Designing a minibinder against an Acetobacterium GGDEF domain-containing protein

Target sequence: MLMMDIDFFKKINDSYGHHGGDVVLRNFSAMLKEAFRGTDIVGRIGGEEFAVVLLNTDAEKAYAKAEDFRKAVAEKTTIFGEKCITVTVSIGVAERDQTTTDFDALINHADHALYQAKHSGRNRTVIAH

Starting binder sequence: PEVSKEFREKVEKILKSPDYTKKDGRRVMKLLMEEADKNPDSIFPYESKDKKENRWFRMGRPQ

Backbone model:
């Protein structure tokens, strides 16, 4: 499971207004929908927070996919009028194993890993232990 | 095949709530994971009609 949060989204709204923030959210959503096709579960949790469940995928493959997406986000420029907006994303990764049968626990592990990504410098992916 | 009407209505009731929060989004993710565990081929597309809300979830390949 991937838990994602757009870095410094409040600053985007402060700098470009809510319309600028909305364009960023729309472009991020489009990138996310394109990057995670097939049987994946993808959605906007709320605000600047998003989630992905990669079915039948181990932690190493999930991390690689998350890193590919994170790098793509960092390189993408959102156009807002004559302005260019670049954002980054922090990602937490958690894997369901034989001892993690509770989906609440899986979500909490991914959320904790996301917290670590944000507090260790942002624009990075952290795997939960 | 799409999820049952009962499941869709349950999830959409949460997603259409005027007092929707991040906790509701996590609850929806839990419900979708539980459904995928029971019915791996299930399909659930959702995107809010209100562009200001921009609430969306997808499970399975949309057509």
């Amino acid at each position: 499971m991937l838990m994602m949060d757009i870095d410094f989204f409040k600053k985007i709204n402060d700098s470009y207004g809510h319309h600028g923030g909305d364009v960023v959210l729309r472009n991020f959503s489009a990138m996310l929908k394109e990057a995670f096709r097939g049987t994946d579960i993808v959605g906007r949790i709320g605000g600047e927070e998003f989630a992905v469940v990669l079915l039948n995928t181990d932690a190493e493959k999930a991390y690689a996919k998350a890193e590919d997406f994170r790098k793509a986000v960092a390189e993408k420029t959102t156009i807002f009028g004559e302005k260019c907006i670049t954002v980054t994303v922090s990602i937490g990764v958690a894997e369901r194993d034989q001892t993690t049968t509770d989906f609440d626990a899986l979500i909490n592990h991914a959320d904790h890993a996301l917290y670590q990504a944000k507090h260790s410098g942002r624009n990075r992916t952290v795997i939960a232990h | 095949p799409e999820v049952s009407k009962e499941f869709r209505e349950k999830v959409e009731k949460i997603l259409k709530s005027p007092d929707y929060t991040k906790k509701d989004g996590r609850r929806v993710m839990k419900l979708l994971m539980e459904e995928a565990d029971k019915n791996p081929d299930s399909i659930f597309p959702y995107e809010s009609k209100d562009k200001k809300e921009n609430r969306w979830f997808r499970m399975g390949r949309p057509q």

The binder's second helix lies across the target's I41, I45, F103 and I107, with the acidic E49, D104 and D111 nearby. Its second strand pairs with the target's V42–R44 strand, and its tail passes the target's R37–D40 loop. All structures and outcomes here are computed, and none has been measured. Each step makes replacements in the parent, the best design so far.

Step 1. E53Q, W56H and M59H replace a backbone partner of target R44, a tryptophan nestled among target S29, L32, K33, V42–R44 and F50, and a methionine against target I41. The predicted verdict is reduced binding, so the parent stays. H56 only grazes R44, and Q53 and H59 hold no steady contact. Lost nonpolar burial is a likely cause, though no replacement is tested alone.

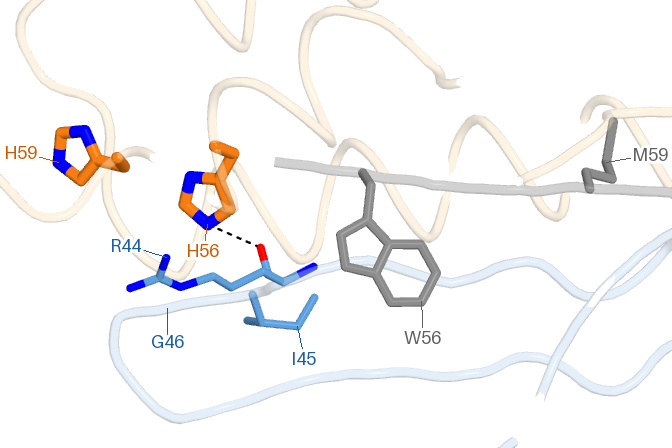
W56H and M59H near target R44, I45 and G46, with the old binder laid onto the new pose; old side chains are gray, new ones orange and target residues blue. These views use one predicted model apiece and draw its polar contacts as dashes; only those that persist from model to model count as bonds in the text.

Step 2. R61P changes a tail residue that rests against target G38 and shares a backbone hydrogen bond with it. The replacement makes predicted binding stronger and is carried forward. Proline, which has no backbone NH, only brushes target R37–T39. The contacts do not explain the gain, but its ring may usefully restrict the tail.

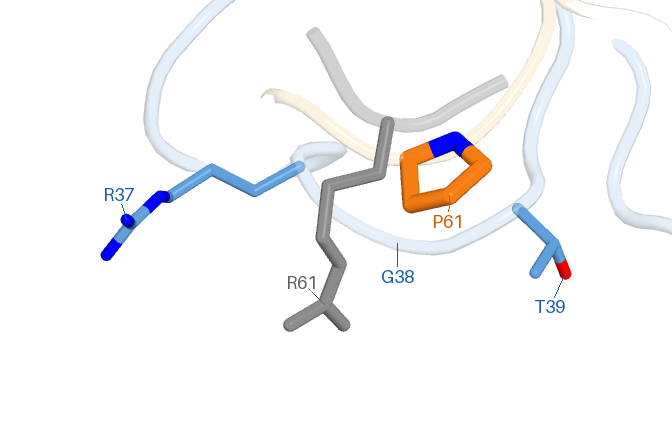
R61P beside target R37, G38 and T39.

Step 3. S42A removes a hydroxyl from a binder loop residue with no steady target contact. Carrying it, the binder is predicted to bind worse than the parent. Alanine makes no contact either, while binder K22 and D37 slip off target G46 and F103. The effect looks indirect, perhaps through the loop's shape.

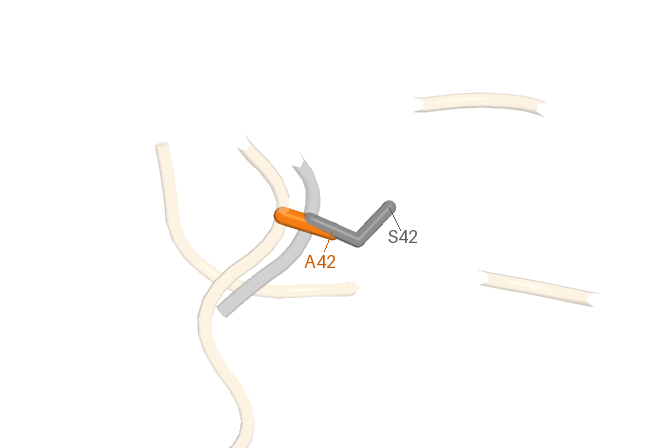
S42A, with no target residue close enough to draw.

Step 4. G60A adds a methyl group where the tail skims target R37–D40. The computed verdict is reduced binding, and glycine stays. A60 gains a backbone hydrogen bond with target D40, so contacts alone do not explain the loss. The tail may need a backbone shape that glycine adopts more easily.

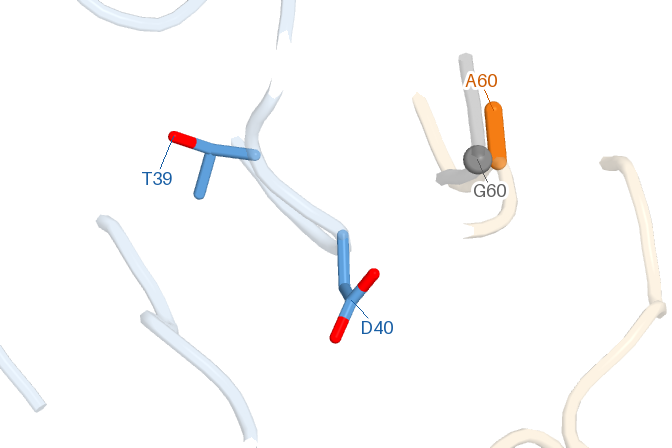
G60A beside target T39 and D40.

Step 5. Y20E, G25Y and W56H alter a hydrogen-bond partner of the target's I45 backbone, a helix glycine just reaching I45, and the strand tryptophan. Together they make predicted binding much weaker and are dropped. E20 loses its bond, and Y25 meets I45 as binder K22 leaves it. H56 keeps the strand pairing but no longer reaches target L32, V42 or F50, suggesting that histidine underfills this pocket.

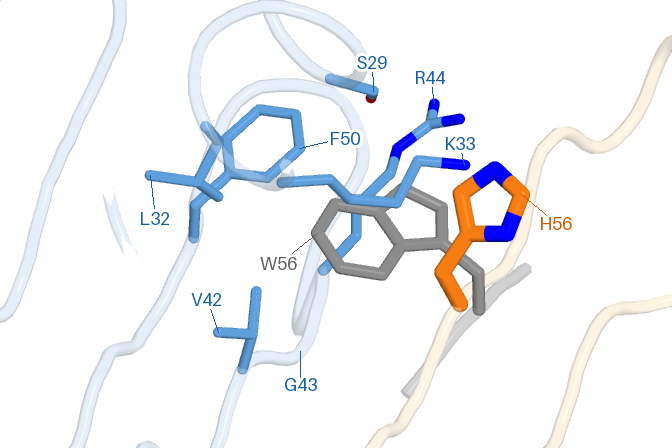
W56H among target S29, L32, K33, V42–R44 and F50.

Step 6. E47Y replaces the first-strand glutamate that forms a salt bridge with target K33. With it, the binder is expected to bind about as well as the parent, which is retained. Y47 has no steady contact, but binder Y46 now touches and hydrogen-bonds to K33, possibly making up for the lost bridge.

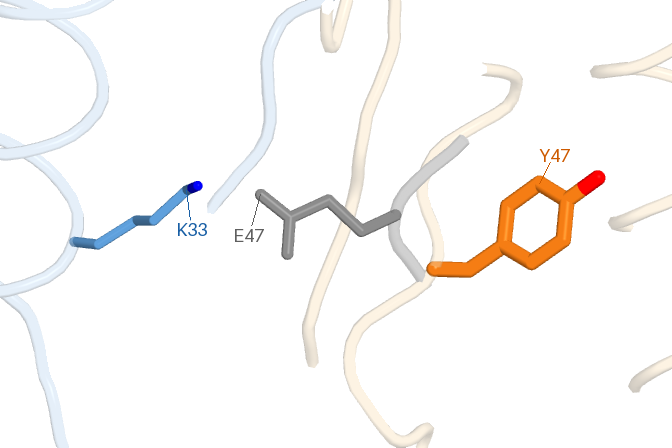
E47Y near target K33.

Step 7. K30L, D37E and F57Y change the salt-bridge partners of target D104 and R96, and a strand phenylalanine lying over target G43–I45. The predicted verdict is greatly reduced binding, so none is kept. E37 preserves its bridge, but L30 trades its own for nonpolar contact, and binder R26 swings from target E49 and D111 toward D104. Y57 retains only G43, perhaps because its hydroxyl suits that snug site poorly.

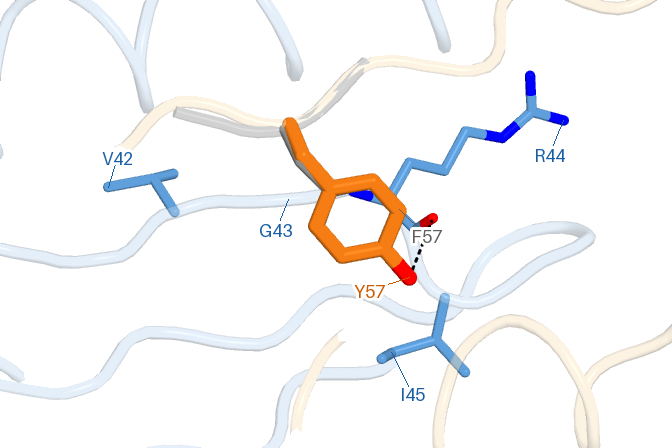
F57Y beside target V42, G43, R44 and I45.

Step 8. A36H, N54G and P61E replace a helix alanine grazing target I41, a loop residue whose backbone bonds to target R44, and the tail proline. They make modelled binding weaker and are discarded. H36 reaches target L55, G54 keeps the R44 bond, and E61 bonds to target G38. Binder K22 leaves target I45 and G46, and looser loops may also contribute.

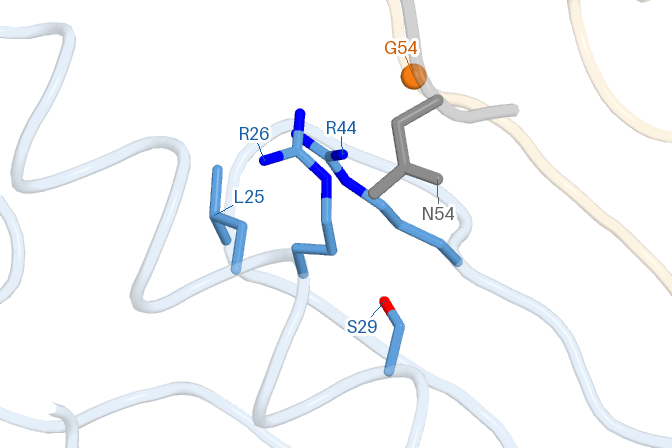
N54G near target L25, R26, S29 and R44.

Step 9. K23E, E34K and P45E change a helix glutamate touching target F103 and, at 23 and 45, residues without steady target contact. Carrying them, the binder is predicted to bind better, and it becomes the parent. K34 still touches F103, E23 and E45 make no steady contact, and binder K30 now lies against target F103 and I107. Lysine at 34 may suit the region around acidic target D104, and removing proline may regularize the first strand, but the credit cannot be divided.

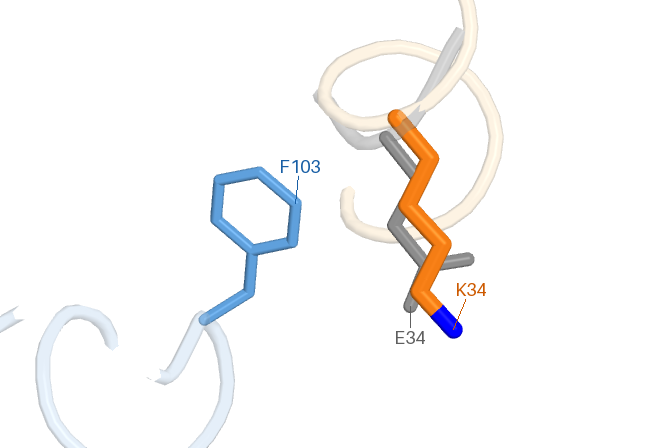
E34K beside target F103.

Step 10. K34R, F57H and P61Q alter the lysine on target F103, the phenylalanine over target G43–I45, and the proline brushing target R37 and G38. The computed verdict is sharply reduced binding, and the parent stands. R34 keeps F103, and Q61 forms a backbone bond with G38. H57, like the earlier tyrosine, holds only G43, hinting that this site prefers a wholly nonpolar ring.

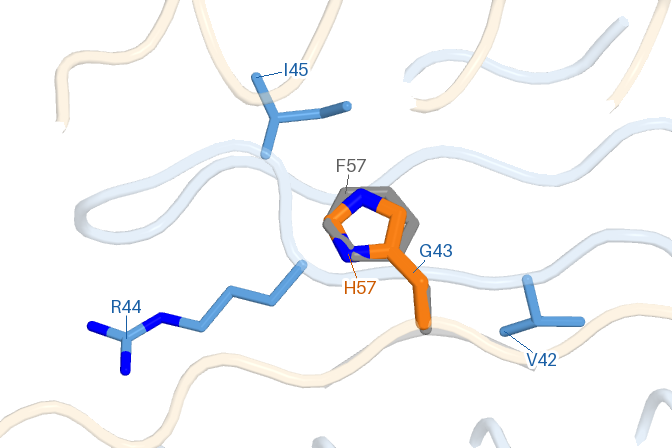
F57H beside target V42, G43, R44 and I45.

Step 11. P61R returns arginine to the tail position that lightly contacts target R37 and G38. This makes predicted binding weaker, so proline remains. R61 recovers its bond with G38, but binder G60 loses a backbone bond to target D40 and binder P62 leaves R37. Proline probably helps by positioning its neighbors.

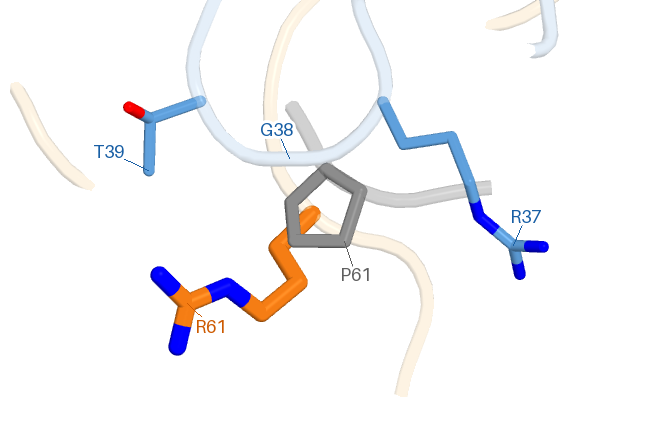
P61R beside target R37, G38 and T39.

Step 12. M29F, L32V and W56E replace helix residues touching target I41 (M29 also reaches A51) and the pocket tryptophan. With these, the binder is expected to bind far worse than the parent, which stays. F29 contacts more of the target's sheet, and V32 keeps I41. E56 forms a salt bridge with target K33 but abandons the nonpolar pocket, a loss that charge pairing probably cannot repay.

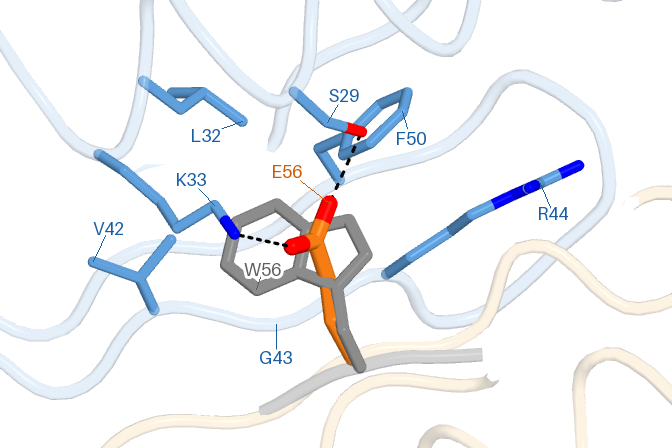
W56E among target S29, L32, K33, V42–R44 and F50.

Step 13. R26E, K34L and R58K change the arginine bridging target E49 and D111, the lysine on target F103, and a strand arginine bonded to the backbone of target K33, F36 and V42. The predicted verdict is reduced binding, and all are dropped. L34 keeps F103, but E26 puts negative charge near D111, which is probably repulsive. K58 keeps only its V42 contacts, likely because lysine lacks arginine's forked hydrogen-bonding tip.

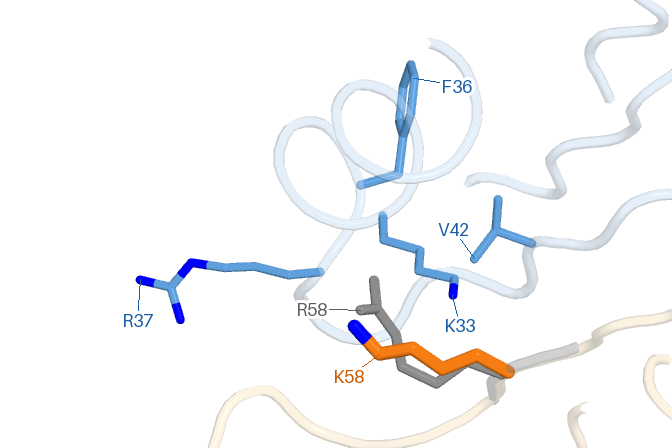
R58K near target K33, F36, R37 and V42.

Step 14. R26E, E47A and P62L replace the partner of target E49 and D111, the partner of target K33, and a tail proline against target R37. They make modelled binding much weaker, leaving the parent in place. A47 and L62 hold no steady contact, and E26 again faces D111. Binder K22 picks up a bridge to D111, apparently too little to offset the combined losses.

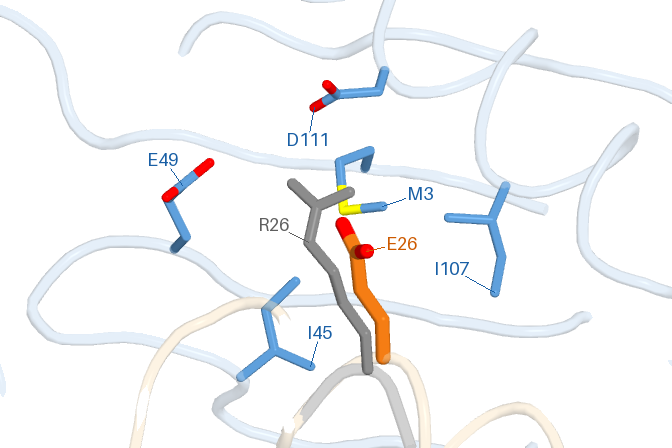
R26E among target M3, I45, E49, I107 and D111.

Step 15. T21M, A36R and P62E alter a loop threonine grazing target I45, an alanine grazing target I41 and L55, and the proline on target R37. Carrying them, the binder is predicted to bind worse than the parent and is set aside. M21 adds little, while R36 settles against I41 and L55 and bonds to the target's T39 backbone. E62 leaves R37 and binder G60 releases target D40, so a loosened tail may outweigh those gains.

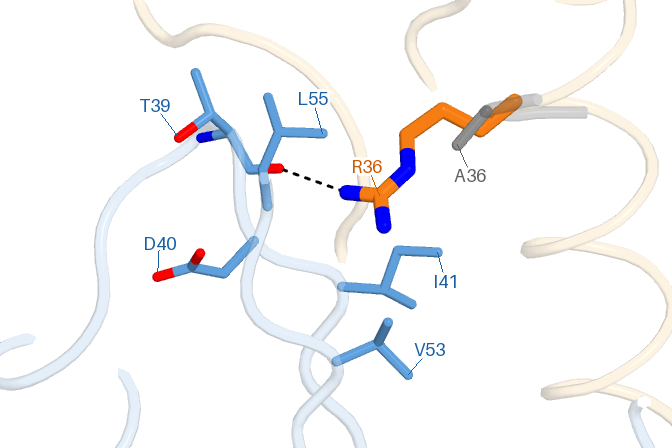
A36R near target T39, D40, I41, V53 and L55.

Step 16. G25R puts a long side chain on the helix glycine that just reaches target I45. The computed verdict is greatly reduced binding, so glycine stays. R25 contacts I45 and bridges to target E49, but binder K22 loses both, along with target G46. As with tyrosine here, bulk appears to displace an existing partner.

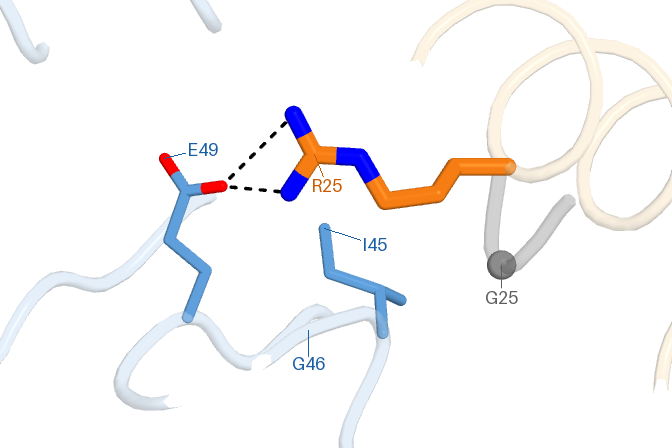
G25R beside target I45, G46 and E49.

The best design is the one from step 9, carrying K23E, E34K, P45E and R61P. It is predicted to bind far better than the start, with a confidently modelled interface.

Final binder sequence: PEVSKEFREKVEKILKSPDYTKEDGRRVMKLLMKEADKNPDSIFEYESKDKKENRWFRMGPPQ

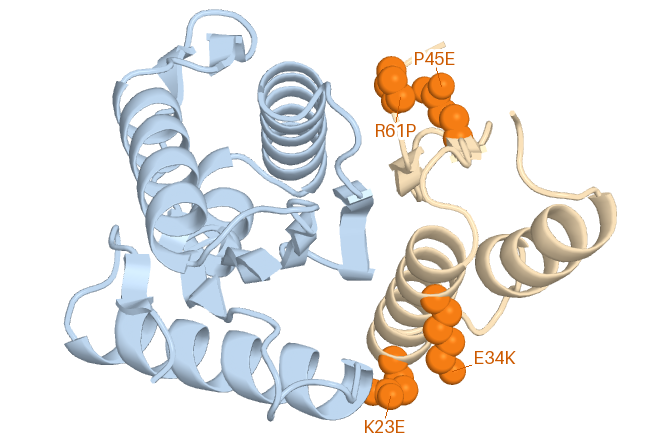
The final complex, with the target pale blue, the binder pale orange and side chains that differ from the start as orange spheres.

The predictions favor a binder that pairs a strand with target V42–R44, with a large aromatic at W56 filling the pocket by target L32 and F50, a nonpolar ring at F57, and R58 bonding to the target's backbone. On the binder's helix, nonpolar M29, L32 and M33 cover the surface from target I41 to F103, while positive K22, R26 and K30 meet target E49, D111 and D104, and negative D37 meets target R96. Much of this evidence comes from grouped replacements or unchanged contacts.

Single replacements support binder G25, S42, G60 and P61 more directly, and suggest that the E47 salt bridge is dispensable. The predictions argue against bulk at binder position 25, negative charge at 26, smaller or more polar side chains at 56 and 57, and giving up the tail prolines, even when the replacement gains a contact of its own.